# Nanobody substitutions at the interface with a sigma-70 region 2 domain protein

The target is an RNA polymerase sigma-70 region 2 domain-containing protein from Micrococcales, possibly a single domain of it: MSTDNEIIERSRESPGAFAEVFDRHARTVHRYAARRLDAGVADDVMSETFLVAFERRTAFDGSANALPWLLGIATNLIKKHAPLEARAWKGNFQC

The starting binder is a nanobody (VHH), numbered sequentially along its chain: QVQLQESGGGLVQAGGSLRLSCAASGNTFSLLLMGWYRQAPGKEREFVAAITRSGGTNYADSVKGRFTISRDNAKNTVYLQMNSLKPEDTAVYYCASGFGAYWGQGTQVTVSS

Predicted structure:
């Protein structure tokens, strides 16, 4: 079983390899978004997370586990999709 | 279970255009991110384009500016508009969900010079 780093590196020359990153982590990313947003918006955040990750795959830091990186992307997208959470955006800057 | 059915492939001359369609059915989670891959004879399958349910898109560098992916969520159908076609675009094109977790049967696109 390849590490996420090995898969993402392979995806630079063979983009279809990225499917395994999606298959491994999509449900976790979706659940993460769904705890914070409406179901329809959570669907979008999950999908957008993987599109952003795919676009930026050449900048991935080489970690064996891509989940923290994916959740970082998802967190930023959640902030864009949560207008009722304006206070939460301010609170994030306090930490 | 996801079912994907491609259509619209065929023979077209270089510089021409072709529009592929993919009718999809299955669980909604697997259909949130849909796209196209292609496989030319003797080569590995390569990513072409993907689209989210809300319309966010991503393209392989080799097709940017020439191909456009779109979707009709009411029909669960994804489209690939291919313009300025080149012989190197000749391949079997596969509709896919989840970056290739599920595939259709494929549709042949042949671009003659």
């Amino acid at each position: 079983m390849s590490t996420d780093n090995e898969i993402i590196e392979r995806s630079r020359e063979s983009p279809g390899a990225f499917a395994e990153v999606f298959d491994r982590h999509a449900r976790t990313v979706h659940r993460y978004a769904a705890r914070r947003l409406d179901a329809g918006v959570a669907d979008d955040v999950m999908s957008e997370t993987f599109l952003v990750a795919f676009e930026r795959r050449t900048a991935f830091d080489g970690s064996a586990n891509a989940l923290p990186w994916l959740l970082g992307i998802a967190t930023n997208l959640i902030k864009k999709h949560a207008p009722l959470e304006a206070r939460a955006w301010k609170g994030n800057f306090q930490c | 279970q996801v079912q994907l059915q491609e259509s619209g492939g065929g023979l077209v001359q270089a510089g021409g255009s072709l529009r592929l369609s993919c009718a999809a059915s299955g669980n909604t989670f697997s259909l949130l991110l849909m796209g196209w891959y292609r496989q030319a004879p003797g080569k590995e399958r390569e990513f072409v384009a993907a689209i989210t349910r809300s319309g966010g898109t991503n393209y392989a560098d080799s097709v940017k500016g020439r191909f456009t992916i779109s979707r009709d969520n009411a029909k669960n159908t994804v489209y690939l508009q291919m313009n300025s076609l080149k012989p190197e675009d000749t391949a079997v094109y596969y509709c896919a969900s989840g970056f290739g977790a599920y595939w259709g049967q494929g549709t042949q696109v042949t671009v003659s010079s």

The site is mostly helical. Target Phe18, Phe22, Phe50, Leu51 and Phe54 form a hydrophobic patch, which binder Phe99 in CDR3 covers. CDR1 and CDR2 reach a neighboring stretch that includes the acidic target residues Asp43, Asp44, Glu48 and Glu55.

All structures and binding changes described here are computational predictions, not observations. Each variant is built from, and compared with, the best design so far, called the reference.

## CDR1 and CDR2 along the acidic stretch

Thr52→Ile in CDR2 is predicted to outperform the starting design and becomes the reference. Both side chains lie against target Ser47, Glu48 and Leu51, and framework Tyr37 now also meets target Pro15. Isoleucine keeps threonine's branch at the β-carbon but replaces the hydroxyl with hydrocarbon, which probably suits target Leu51 better.

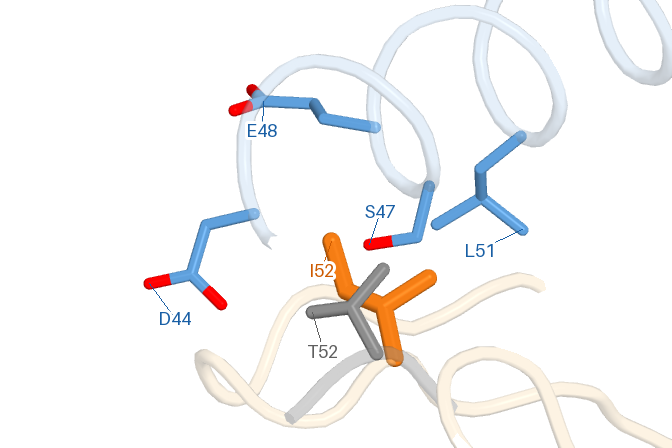
Thr52→Ile beside target Asp44, Ser47, Glu48 and Leu51, with the old side chain gray, the new one orange and target residues blue. Each close-up shows one of several predicted models, with close polar atoms joined by dashes; the description keeps to bonds found in a majority of the models.

If we introduce Phe29→Arg in CDR1 with Ala50→Glu and Thr57→Ser in CDR2, we expect much looser binding. No reliable pose emerges. In the reference, Phe29 rests on target Ala26, Arg27, His30 and Met46, while Ala50 and Thr57 only graze target Leu51. Placing charges against these partly nonpolar surfaces may be costly, but the three effects cannot be separated.

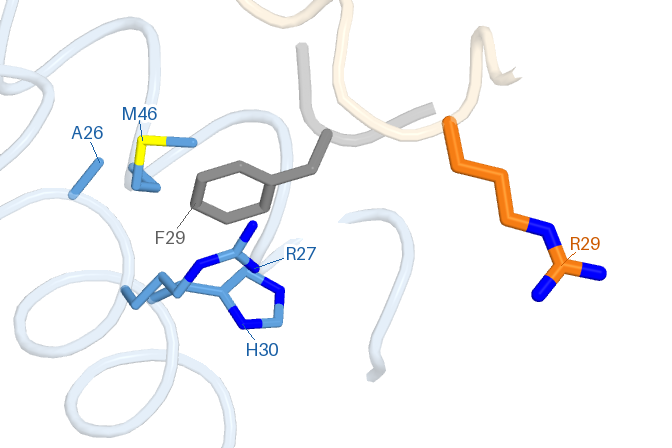
Phe29→Arg, overlaid on the reference pose, with target Ala26, Arg27, His30 and Met46.

The CDR1 variant Leu32→Thr is predicted to bind far less avidly than the reference. Leucine lies against target Asp43, whereas threonine only brushes target Met46 and Ser47. The shorter side chain probably leaves this space underfilled.

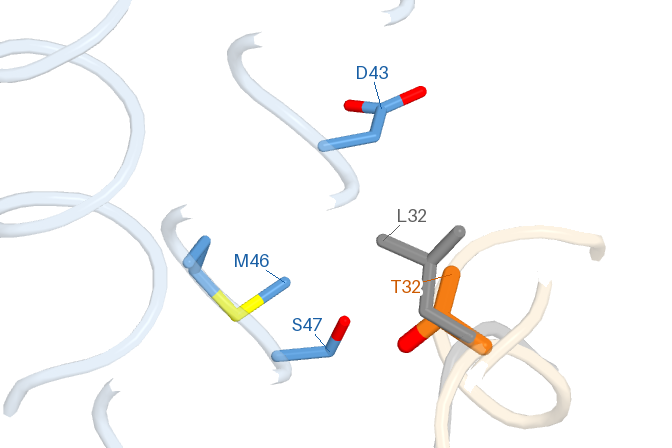
Leu32→Thr with target Asp43, Met46 and Ser47.

With Ser54→Ala in CDR2, the complex is predicted to form about as readily, and serine stays. Either residue sits against target Asp44, suggesting that the hydroxyl contributes little.

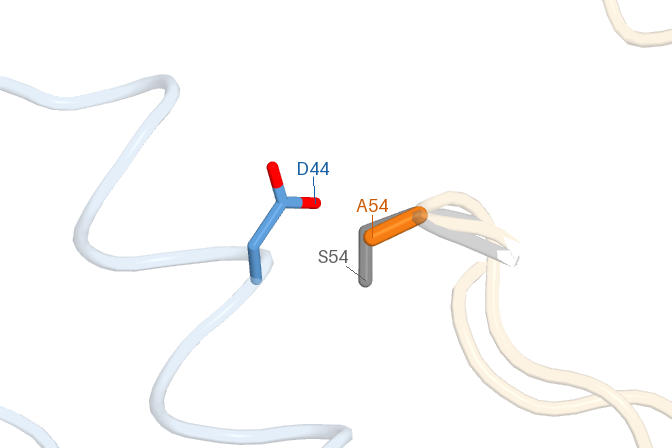
Ser54→Ala next to target Asp44.

Ile52→Leu falls far below the reference in predicted binding. The model cannot place this variant with confidence, whereas isoleucine fits against target Ser47, Glu48 and Leu51. The two residues are isomers, so shape is the likely cause: leucine branches one carbon farther from the backbone.

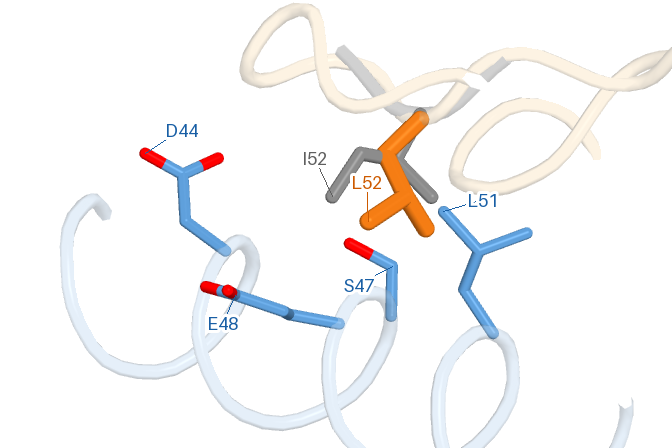
Ile52→Leu, overlaid on the reference pose, with target Asp44, Ser47, Glu48 and Leu51.

Introducing Leu32→Met gives much looser predicted binding. Methionine retains the contact with target Asp43 and adds target Met46. Nearby, binder Ser54 gains a hydrogen bond to target Asp44, while binder Arg53 loses one to the backbone of target Gly40. The longer chain may disturb CDR2, but this exchange does not clearly explain so large a drop.

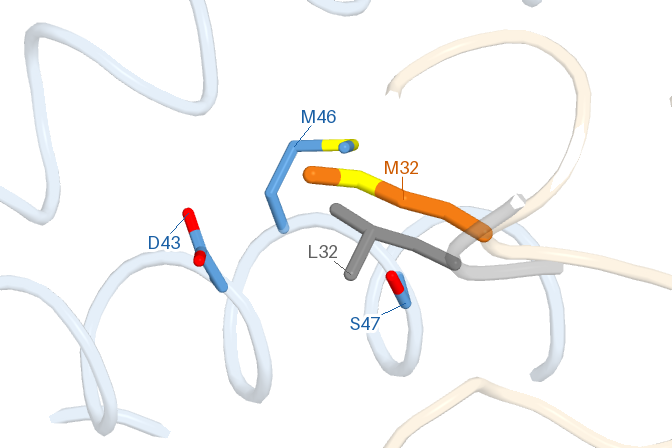
Leu32→Met with target Asp43, Met46 and Ser47.

The Ile52→Ser variant is expected to bind less avidly than the reference. Serine still touches target Ser47 and Glu48 but no longer reaches Leu51. Binder Arg53 also loses its salt bridge to target Asp43, although binder Asn58 gains packing against target Glu55. Taken with the threonine and leucine results, this suggests that position 52 needs both nonpolar bulk and a β-branched shape.

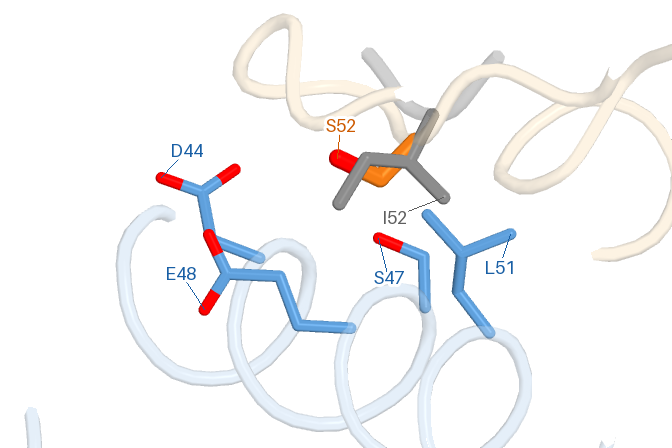
Ile52→Ser with target Asp44, Ser47, Glu48 and Leu51.

## The CDR3 rim and the end of CDR2

If the binder undergoes Ala101→Ile in CDR3, its complex is predicted to form far more readily, and this variant becomes the reference. Alanine only skims target Ala19 and Asp23, while isoleucine presses against target Phe22 and Asp23. The larger side chain probably extends coverage of the hydrophobic patch. Among other shifts, binder Leu33 meets target Phe22, and binder Ser54 trades packing on target Asp44 for a backbone hydrogen bond.

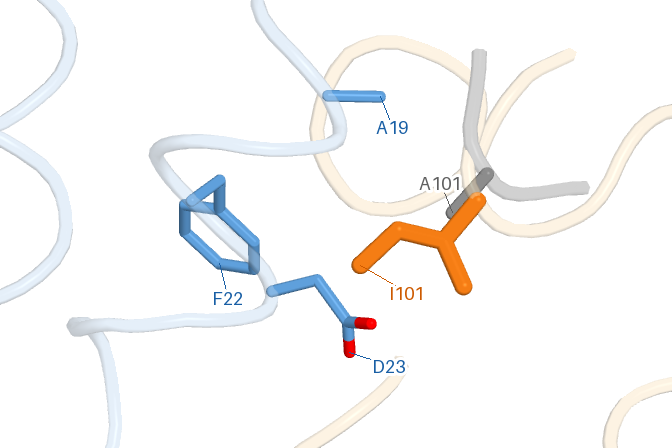
Ala101→Ile with target Ala19, Phe22 and Asp23.

Gly56→Arg in CDR2 roughly matches the reference in predicted binding and is not retained. Glycine has no stable target contact, whereas arginine lies along target Glu48 and Leu51 and forms salt bridges with Glu48 and Glu55. Several CDR1 contacts also rearrange. The charges are complementary, but the cost of shedding water and immobilizing a long side chain may cancel the benefit.

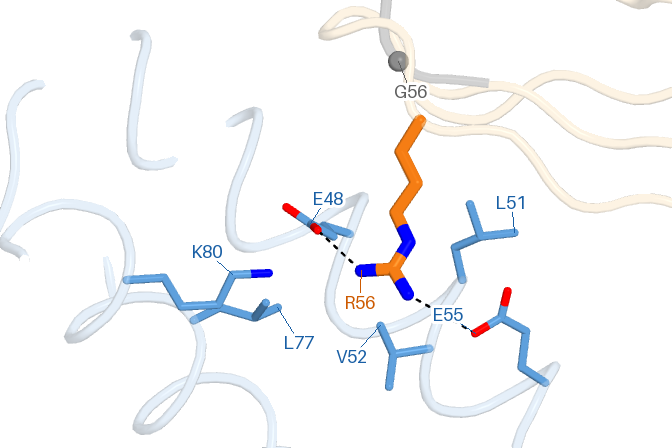
Gly56→Arg with target residues including Glu48, Leu51 and Glu55.

If we introduce Asn58→Leu in CDR2, we expect essentially steady binding, so asparagine stays. Its hydrogen bond to target Glu55 gives way to leucine packing against target Phe54 and Glu55. At this boundary between nonpolar and acidic surface, the two interactions appear to be of similar value.

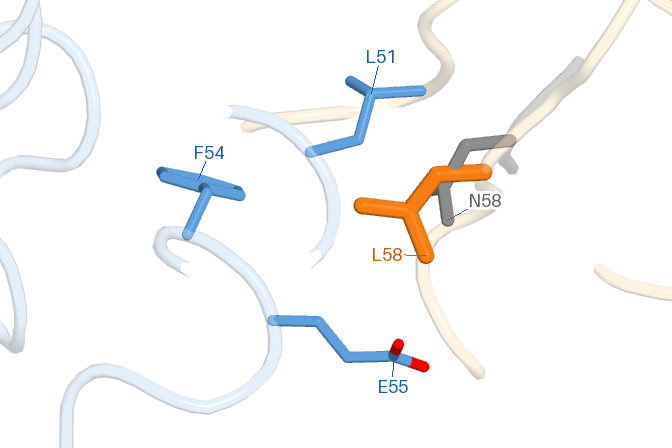
Asn58→Leu with target Leu51, Phe54 and Glu55.

## Loop contacts around target Asp43 to Leu51

The variant combining Ile52→Asn and Ser54→His in CDR2 with Gly100→Phe in CDR3 is predicted to bind far less avidly. It has no dependable pose. In the reference, Ile52 contacts target Asp44, Ser47 and Glu48, Ser54 hydrogen-bonds to target Asp44, and Gly100 lightly touches target Ala19. A polar residue at 52 is a plausible liability, but either new ring could also crowd the interface.

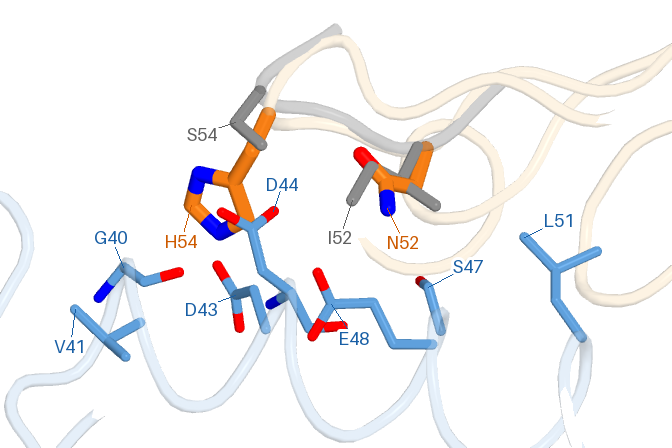
Ile52→Asn and Ser54→His, overlaid on the reference pose, with target residues including Asp44, Ser47 and Glu48.

With Leu32→Phe, the complex is predicted to form far less readily. Phenylalanine touches target Asp43 and Met46, just as leucine does in this reference, so its own contacts do not explain the loss. Among other rearrangements, binder Ile52 loses contact with target Asp44, and binder Ser54 loses its backbone hydrogen bond to that residue. Shorter, longer and aromatic replacements all fare badly, which suggests a close fit to leucine's shape.

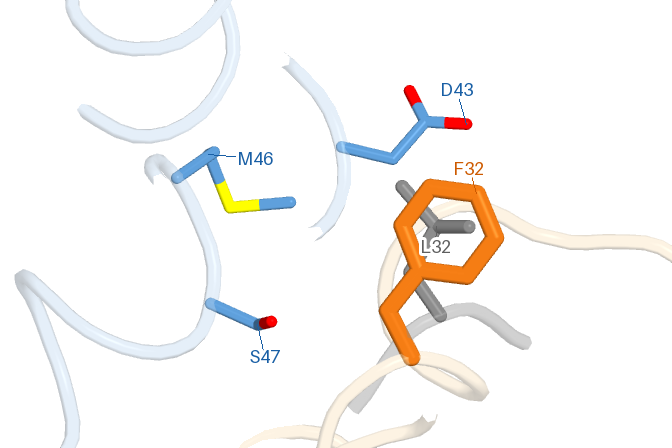
Leu32→Phe with target Asp43, Met46 and Ser47.

Leu33→Ile in CDR1 is about level with the reference in predicted binding and is not carried forward. Isoleucine keeps the contacts with target Phe22 and Ser47 but gives up Leu51, which binder Ile52 picks up. Position 33 seems to tolerate the change of branching that position 52 does not.

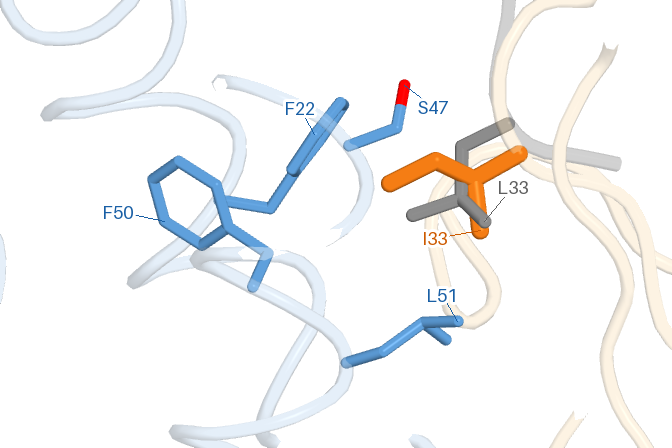
Leu33→Ile with target Phe22, Ser47, Phe50 and Leu51.

Introducing Leu32→Glu and Ile52→Phe together with Gly98→Thr in CDR3 gives much looser predicted binding. The pose becomes uncertain. Glutamate would put a negative charge beside target Asp43, and phenylalanine would put a ring where isoleucine fits against target Ser47 and Glu48. Threonine adds bulk where glycine just reaches target Ala19 and Phe22. Any of these could contribute.

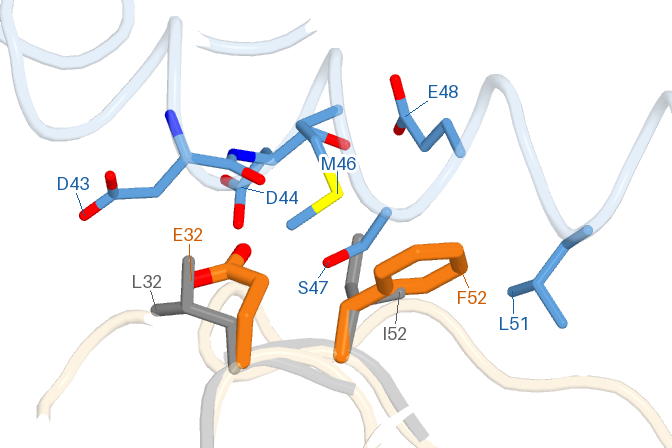
Ile52→Phe and Leu32→Glu, overlaid on the reference pose, with target residues including Asp43, Met46, Ser47 and Glu48.

## CDR1 and CDR3 around target Phe22

The variant carrying Ser30→Tyr and Leu33→Thr in CDR1 with Gly98→Ser in CDR3 is expected to bind more avidly and becomes the reference. Ser30 has no consistent target contact, but tyrosine lies against target Phe22 and hydrogen-bonds to target Arg27. Thr33 gives up leucine's packing on target Phe22, Ser47 and Leu51, keeping only a faint contact with Ser47. Ser98 packs against target Phe22, which glycine only grazes, and binder Phe29 now reaches it too. Fuller enclosure of that ring may explain the gain, though no single substitution can be credited.

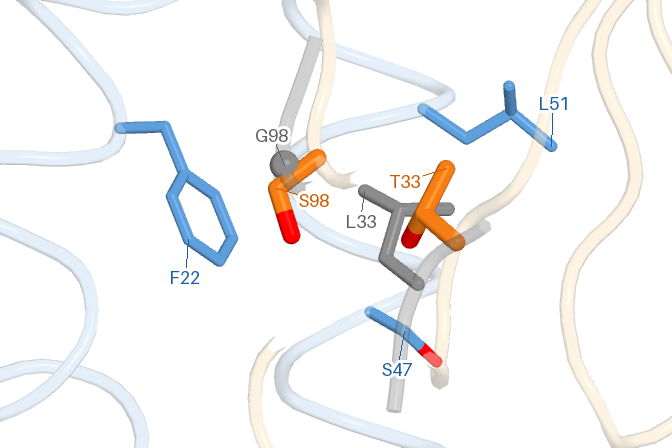
Leu33→Thr and Gly98→Ser with target Phe22, Ser47 and Leu51.

If the binder undergoes Thr57→Ile in CDR2 plus Ser98→Val and Phe99→Leu in CDR3, its complex is predicted to form far less readily. The model finds no convincing placement. Phe99 spans target Phe18, Phe22, Phe50, Leu51 and Phe54, and the smaller leucine may cover them poorly. Valine could also crowd target Phe22, and a contribution from position 57, at the edge of target Leu51, cannot be excluded.

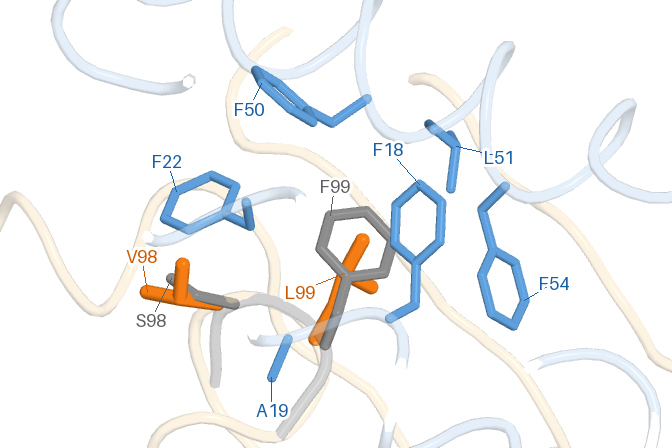
Phe99→Leu and Ser98→Val, overlaid on the reference pose, with target residues including Phe18, Phe22, Phe50 and Phe54.

## The complete interface

The best design carries Ser30→Tyr, Leu33→Thr, Thr52→Ile, Gly98→Ser and Ala101→Ile. It has a confidently modelled interface and is predicted to bind far better than the starting design.

Its sequence is: QVQLQESGGGLVQAGGSLRLSCAASGNTFYLLTMGWYRQAPGKEREFVAAIIRSGGTNYADSVKGRFTISRDNAKNTVYLQMNSLKPEDTAVYYCASSFGIYWGQGTQVTVSS

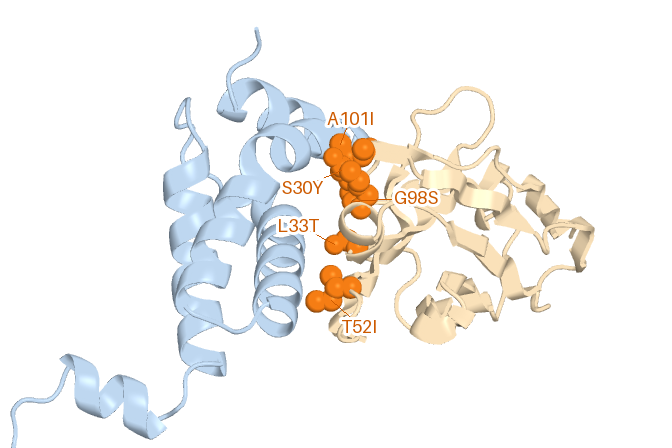
The final complex, with the target pale blue, the binder pale orange and side chains that differ from the start shown as orange spheres.

The predictions favor broad coverage of the target's hydrophobic patch. Binder Phe99 occupies its center, with Phe29, Tyr30 and Ser98 gathered around target Phe22, although none of these four is tested alone. A larger hydrophobic residue at binder position 101 gives the clearest gain, and Ile101 ends up against target Ala19 and Asp23. Framework Tyr37, Glu44 and Phe47 hold the edge near target Ser14 and Pro15.

Along the acidic stretch, the predictions favor shape over added charge. Binder position 52 suits β-branched, nonpolar isoleucine against target Ser47, Glu48 and Leu51, and position 32 suits leucine against target Asp43. Binder Arg53 already forms salt bridges with target Asp43 and Asp44, and a further arginine at 56 brings no clear benefit. Binder positions 33, 54 and 58 tolerate the single substitutions tried.

The changes to avoid are threonine, methionine or phenylalanine at binder position 32, and leucine or serine at 52. Replacing binder Phe29 or Phe99 also looks risky, though that evidence comes only from combined substitutions.